A minibinder against a winged helix-turn-helix regulator

The binder covers a largely helical surface of a winged helix-turn-helix transcriptional regulator from an Ignavibacteria bacterium. This surface joins the target's N-terminal helix to a helix much later in the chain, and mixes hydrophobic side chains with polar ones.

Target sequence: MLKKQADIFKSLSDPNRIRILKMLQMKSMCVCEITEILGLAASTVSQHLTVLKKAGFIVDSKNGKWIDYSLNMNSGVPEIASLMTALHYMLEGDAQIKKDKLKLAKVNRLEIVKKSDR

Starting binder, 91 residues: SLEDMFDFLVRFLAKPLEEMKNGRLAVQSAIGLVLIAEDIPTSAETVEIILKILEKVKERNPEYREEINKYIKKGKEILEKAKRREREEKQ

This is the structural model for those sequences.
């Protein structure tokens, strides 16, 4: 019980995990799209996604050959609702969050794959 | 600390939850605060704020009254435990 609640709060103590959640408020994303915006290694982004999924903030789904991540809006876990609600209102004026949202409007998973194949 | 971060969360959410148009989300979010307080050492003052949030969310969302009353009862039990703990810590 205490360990589970502590893990939930700990999962939000990383700036990059907060950035991921704020981007997923806008739309579902694959690892490559998230990686392009964060500028981190794909393995590091995958580790962040694993932490957020285990904590209950995100779910994944298969979309063709892609795995898309989205917010867990219907978890049935009130603790997650509390924190997701707080994140909805927080950081809307933050410079990094605004930059991420601008990049999100331009990201294209198919173009990212073509670039990395070279 | 974890207690400090949770106190901030509770205080931050008080106004948004009272004013929120999405009643189901407001109720779930307020219930979440009680469940977190059950598992994390939480000051009596913070638990009192949670109870005030529940009362205001109930007033705004009467269709969820029975569910909210259940968690108000739980919050009052948590409050009494917190008050007892704080008396013992001052010895």
């Amino acid at each position: 019980m205490l360990k589970k609640q502590a893990d939930i709060f700990k999962s939000l103590s990383d700036p990059n995990r907060i950035r991921i959640l704020k981007m997923l408020q806008m739309k579902s994303m694959c690892v490559c799209e998230i990686t392009e915006i964060l500028g981190l290694a794909a393995s590091t982004v995958s580790q962040h996604l694993t932490v957020l999924k285990k904590a209950g903030f995100i779910v994944d789904s298969k979309n063709g050959k892609w795995i898309d991540y989205s917010l867990n809006m219907n978890s049935g876990v009130p603790e997650i609702a509390s924190l997701m609600t707080a994140l909805h209102y927080m950081l809307e004026g933050d410079a990094q969050i605004k930059k991420d949202k601008l990049k999100l409007a331009k990201v294209n998973r198919l173009e990212i794959v073509k670039k990395s194949d070279r | 600390s974890l207690e400090d971060m949770f106190d901030f969360l509770v205080r931050f959410l008080a106004k948004p939850l009272e004013e929120m148009k999405n009643g189901r989300l407001a109720v779930q979010s307020a219930i979440g605060l009680v469940l977190i307080a059950e598992d994390i050492p939480t000051s009596a003052e913070t638990v009192e704020i949670i109870l005030k949030i529940l009362e205001k969310v109930k007033e705004r969302n009467p269709e969820y009254r029975e569910e909210i009353n259940k968690y108000i009862k739980k919050g009052k039990e948590i409050l009494e435990k917190a008050k007892r703990r704080e008396r013992e810590e001052k010895q």

The binder's first helix lies against target F9 and the stretch from S82 to M90, while its second crosses target P78 to T85 and reaches Q5. All structures and binding effects described here are inferred by computation, not observed in experiments. Each candidate carries mutations in the binder and is compared with the incumbent, the best design so far.

The first candidate, L13->W, comes out far behind in the prediction. The leucine in the first helix rests on target S82, T85 and A86, whereas the tryptophan variant has no reliable binding pose. The large indole ring probably cannot fit so close to the target helix.

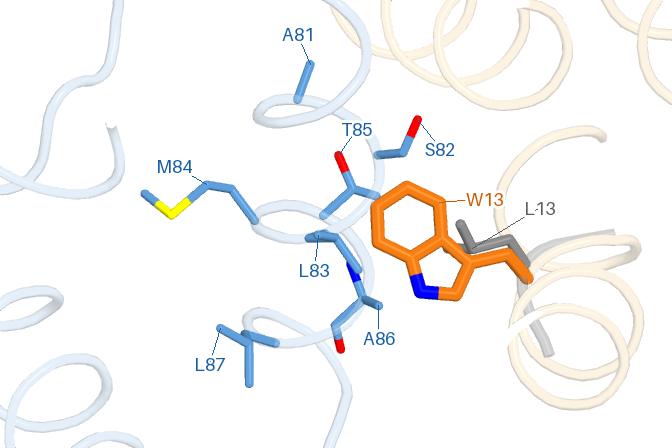
L13->W near target S82, T85 and A86, laid onto the incumbent's pose, with the old side chain gray, the new one orange and target residues blue. The close-ups each come from a single predicted structure, whose polar contacts are dashed; the text goes by what most predictions agree on, which may be fewer bonds.

With L35->N, the modelled interface improves. This second-helix leucine lies against target P78 and E79; asparagine keeps only E79, and binder M20 gains contact with target T85. An amide plausibly makes a better neighbor for a carboxylate than a hydrocarbon does. The candidate becomes the incumbent.

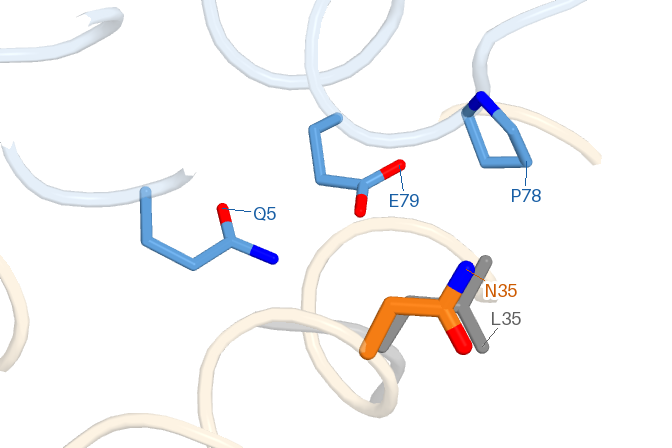
L35->N with target Q5, P78 and E79.

F12->V + P16->I + I36->F is superior by the score, and all three mutations are carried forward. Valine keeps target A86 and M90 but gives up Y89, which position 16 still touches. Phenylalanine at 36 adds target Q5 and L83 to F9 and E79. The ring may fill the space between the target helices, and removing proline may steady the binder's first helix, but the effects are not separated.

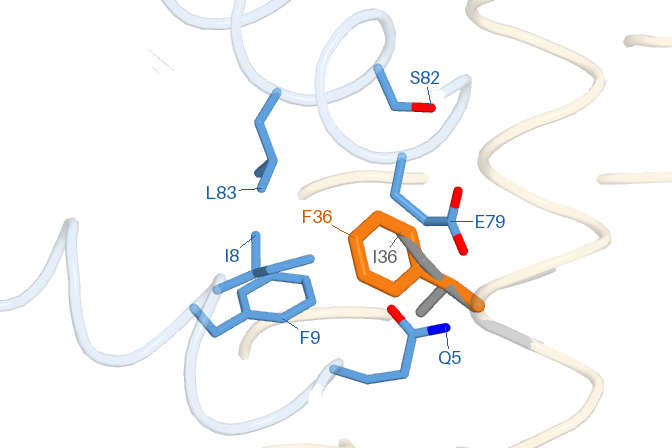
I36->F among target Q5, F9, E79 and L83.

For L2->F + I31->D + F36->D, the modelled interface deteriorates sharply. No dependable pose remains to replace the contacts of binder L2 with target A6 and F9, I31 with P78, and F36 with F9 and L83. Aspartate at 36 is a likely contributor, bringing negative charge into a hydrophobic site beside target E79.

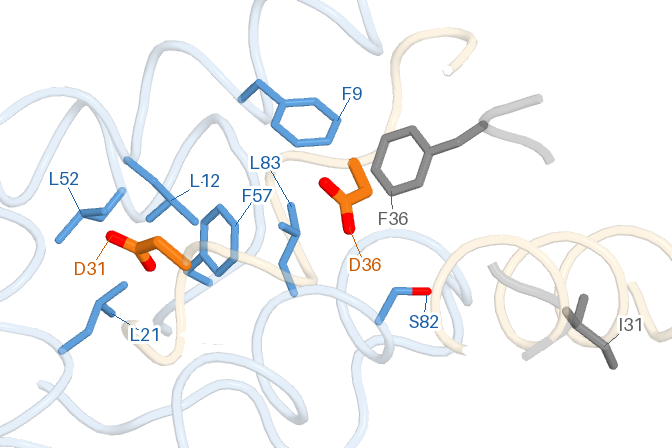
F36->D and I31->D laid onto the incumbent's pose, with target F9, S82 and L83.

I31->T is inferior by the score. Isoleucine sits against the ring of target P78, which the smaller, more polar threonine only grazes. This suggests that the proline is best covered by a nonpolar side chain.

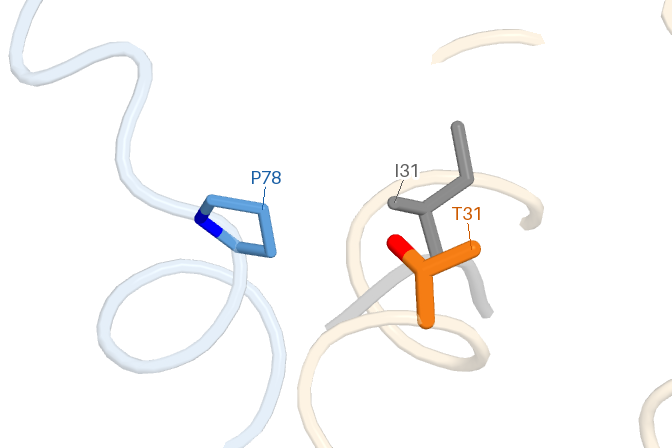
I31->T beside target P78.

G32->F falls far behind in the prediction. The second-helix glycine lightly touches target P78, E79 and S82, and with phenylalanine the binder finds no convincing placement. The chains seem to approach too closely here to admit a ring.

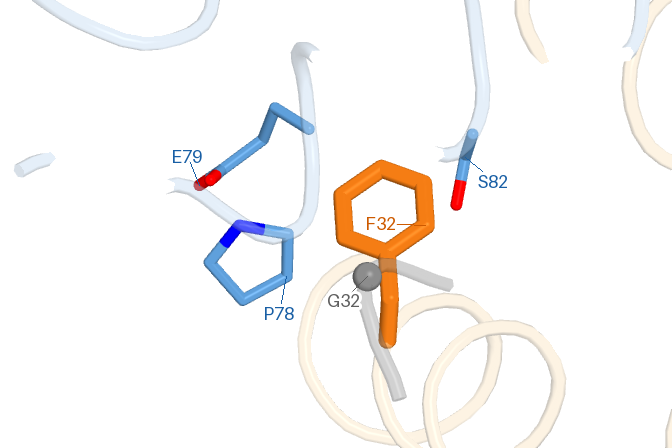
G32->F with target P78, E79 and S82.

The candidate G32->N + L33->Q + I40->A is greatly inferior by the score. Its pose is uncertain, whereas the incumbent has a backbone hydrogen bond from L33 to target S82 and sets I40 against target Q5. Crowding at 32 is one possible cause, though any of the mutations could contribute.

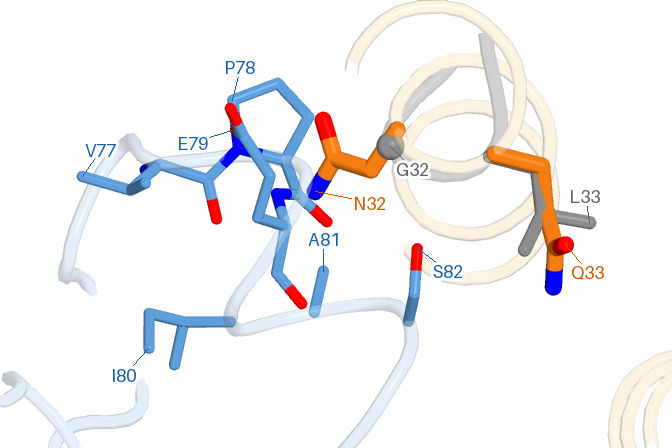
G32->N and L33->Q laid onto the incumbent's pose, near target P78, E79 and S82.

F6->L + D39->G draws level in the prediction and is not adopted. Leucine still meets target F9. Glycine loses the aspartate's hydrogen bond to target Q5 and only brushes the N-terminus, while binder F36 picks up target I8. The hydrogen bond appears dispensable, or its loss is offset.

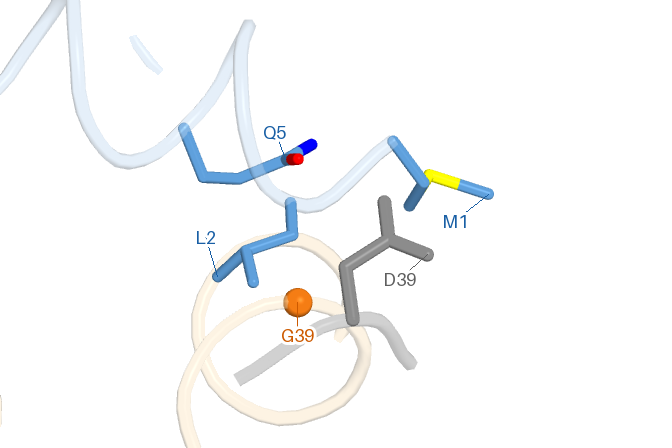
D39->G beside target M1, L2 and Q5.

With M20->E + N35->Y + D39->I, the modelled interface deteriorates greatly. Loop position 20 leaves target T85 and barely reaches Y89. Tyrosine touches target P78 and E79 but lacks the hydrogen bond to E79 that asparagine makes in this comparison. Isoleucine trades the hydrogen bond to target Q5 for packing on L2, Q5 and A6. The added packing apparently cannot make up for the combined losses.

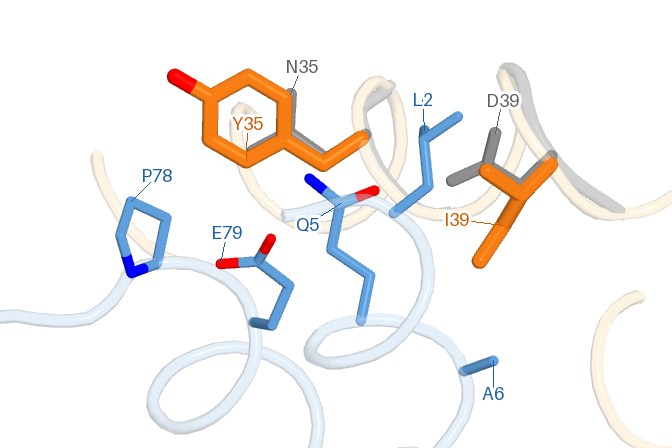
D39->I and N35->Y with target L2, Q5, A6, P78 and E79, the old binder laid onto the new pose.

F8->R + M20->F + L33->W comes out far behind in the prediction. In the incumbent these positions meet target M90, T85 and S82, respectively; the candidate cannot be placed with confidence. Charge beside the methionine or added bulk at the other sites could be responsible.

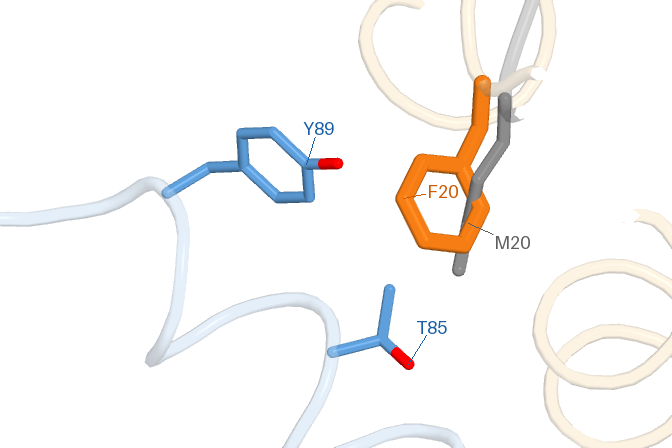
M20->F laid onto the incumbent's pose, near target T85 and Y89.

I16->P + F36->I, which restores two starting residues, is far inferior by the score. Proline still touches target Y89, but isoleucine at 36 loses target Q5 and L83, and binder M20 slips off T85. At least one of I16 and F36 therefore matters while V12 is present, and the contacts point toward the aromatic ring.

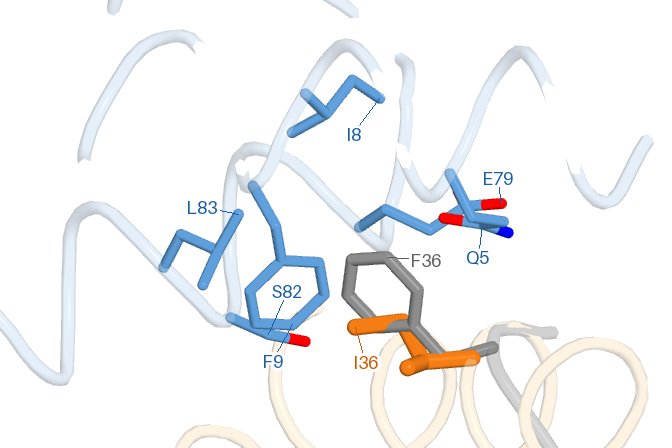
F36->I among target Q5, F9, E79 and L83.

The modelled interface also deteriorates markedly with F6->I + F8->V + L9->F, all in the first helix. Isoleucine stays on target F9, but valine no longer reaches target M90. The new ring at 9 adds target A86 to the leucine's partners, while binder L33 loses its backbone hydrogen bond to target S82. The ring may be nudging the second helix out of position.

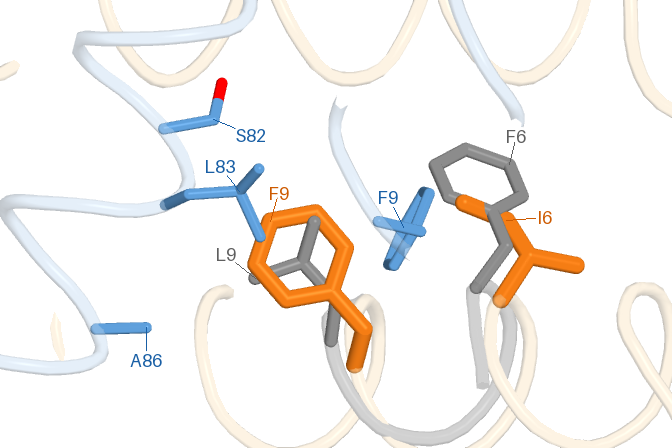
L9->F and F6->I with target F9, S82, L83 and A86.

K21->E leaves the prediction essentially unchanged and is not kept. Neither side chain at this loop position holds a steady contact with the target, which probably explains why reversing the charge matters so little. Elsewhere, binder D39 gains contact with target L2.

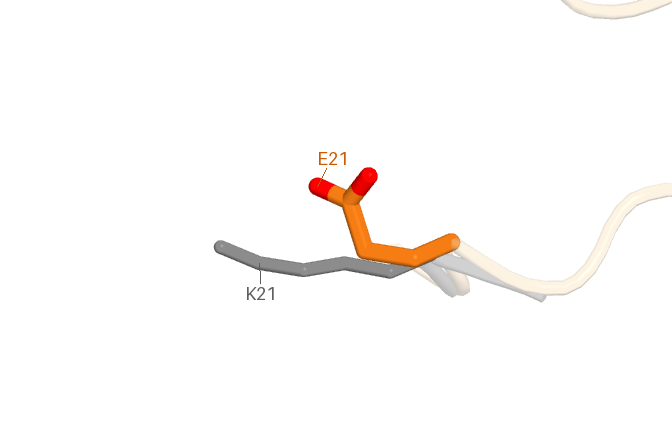
K21->E, with no target residue close enough to be drawn.

By the score, F8->Y + Q28->M + I40->N is far inferior. Tyrosine keeps target M90, and methionine settles on target G76 in place of glutamine's faint contacts with P78, A81 and S82. Asparagine at 40 lets go of target Q5, as does binder F36. Poorer coverage of the target's first helix may contribute.

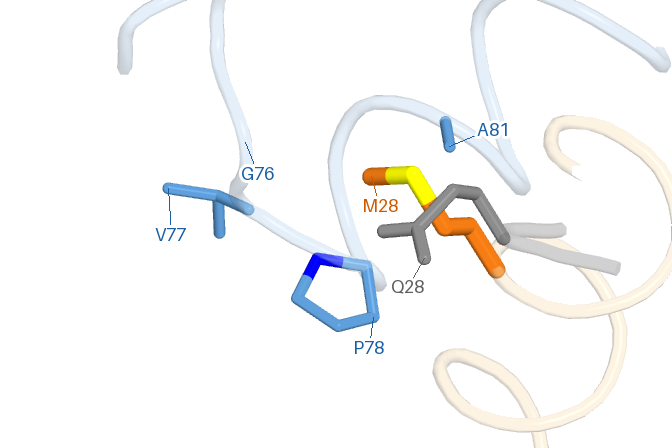
Q28->M near target G76, P78 and A81.

F6->L + Q28->K comes out ahead in the prediction and becomes the incumbent. Leucine only skims target F9, but lysine, early in the second helix, lies along target P78 and A81 and hydrogen-bonds to the backbone of S75. Its long stem and terminal amine suit a nonpolar patch bordering a loop. Since F6->L has already appeared in a neutral candidate, lysine is the likelier source of the gain, though it is not tested alone.

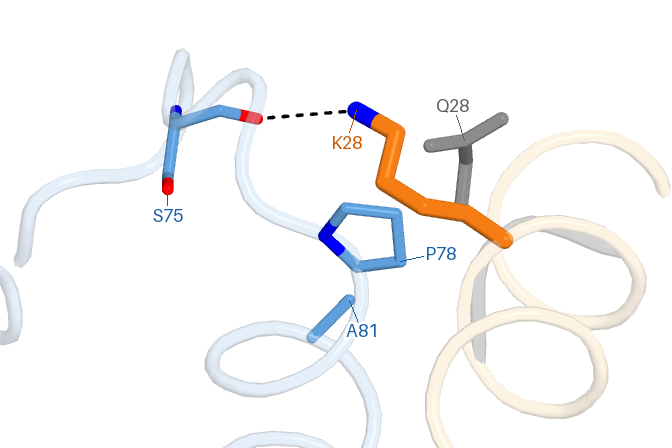
Q28->K with target S75, P78 and A81.

L25->G + G32->L + N35->G makes the modelled interface deteriorate severely. Without a trustworthy pose, nothing can be said to replace the light contacts of L25 with target A81 and T85, or that of N35 with E79. Leucine may crowd position 32, and the new glycines may loosen the second helix.

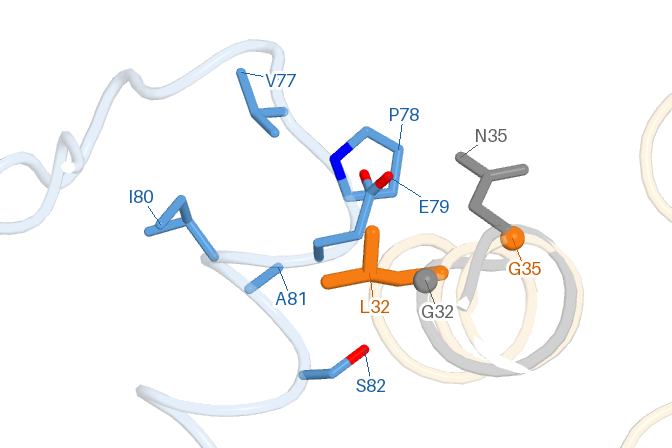
G32->L and N35->G laid onto the incumbent's pose, near target P78, E79 and S82.

L13->F + I31->V is about even by the score, so the incumbent stays. Phenylalanine keeps target S82 and T85 but loses A86, and valine still covers target P78. Binder E19 and M20 gain contact with target Y89, E19 also through a backbone hydrogen bond, while binder L9 leaves S82. Position 13 seems to accommodate a single ring, with some rearrangement.

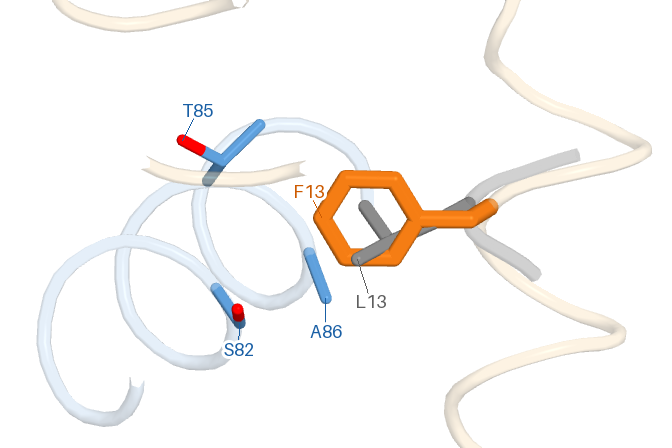
L13->F against target S82, T85 and A86.

L33->Q comes out far behind in the prediction. The leucine only just touches target S82 in this incumbent, yet glutamine leaves no credible pose. The contacts do not explain so large an effect; the leucine may support the binder's own fold.

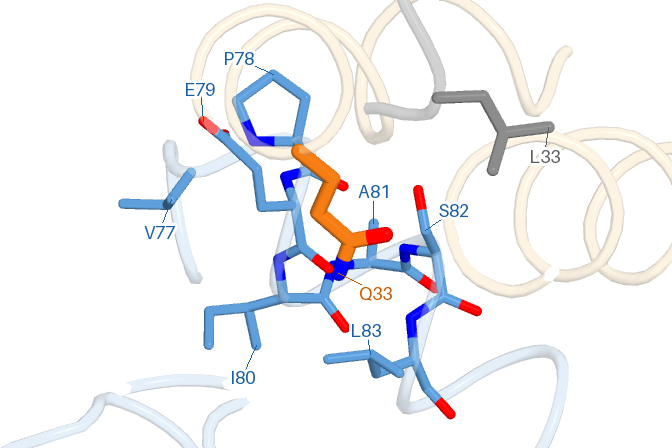
L33->Q laid onto the incumbent's pose, near target A81, S82 and L83.

The best design carries F6->L + F12->V + P16->I + Q28->K + L35->N + I36->F. It is far superior to the starting binder by the score, and its interface is predicted with confidence.

Final sequence: SLEDMLDFLVRVLAKILEEMKNGRLAVKSAIGLVNFAEDIPTSAETVEIILKILEKVKERNPEYREEINKYIKKGKEILEKAKRREREEKQ

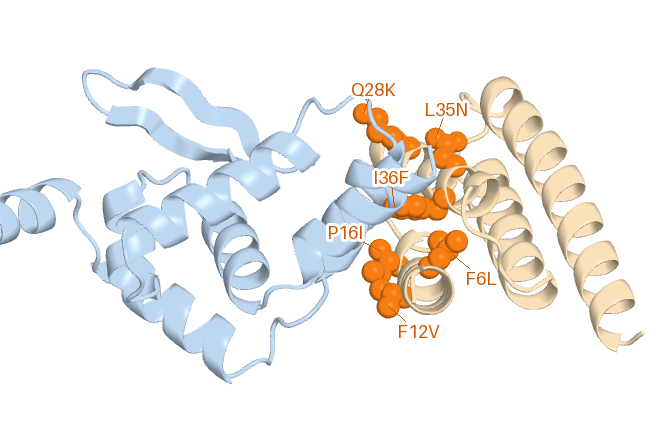
The final complex, with the target pale blue, the binder pale orange and side chains that differ from the start as orange spheres.

The predictions favor a hydrophobic face on the binder's first helix: L2, M5 and L9 around target F9, F8 and V12 on M90, leucine or phenylalanine at 13 against S82 and T85, and I16 on Y89. On the second helix, they favor an aromatic ring at 36 against target F9 and L83, and isoleucine or valine at 31 on P78. The preferred polar residues are lysine at 28, reaching the backbone of target S75, and asparagine at 35 beside E79. Binder S29, never varied, supplies hydrogen bonds to target A81, S82 and T85.

The predictions argue for keeping glycine at 32 and leucine at 33, and for avoiding tryptophan at 13 and threonine at 31. Aspartate at 31 or 36 also looks unfavorable, although that evidence comes only from combined mutations.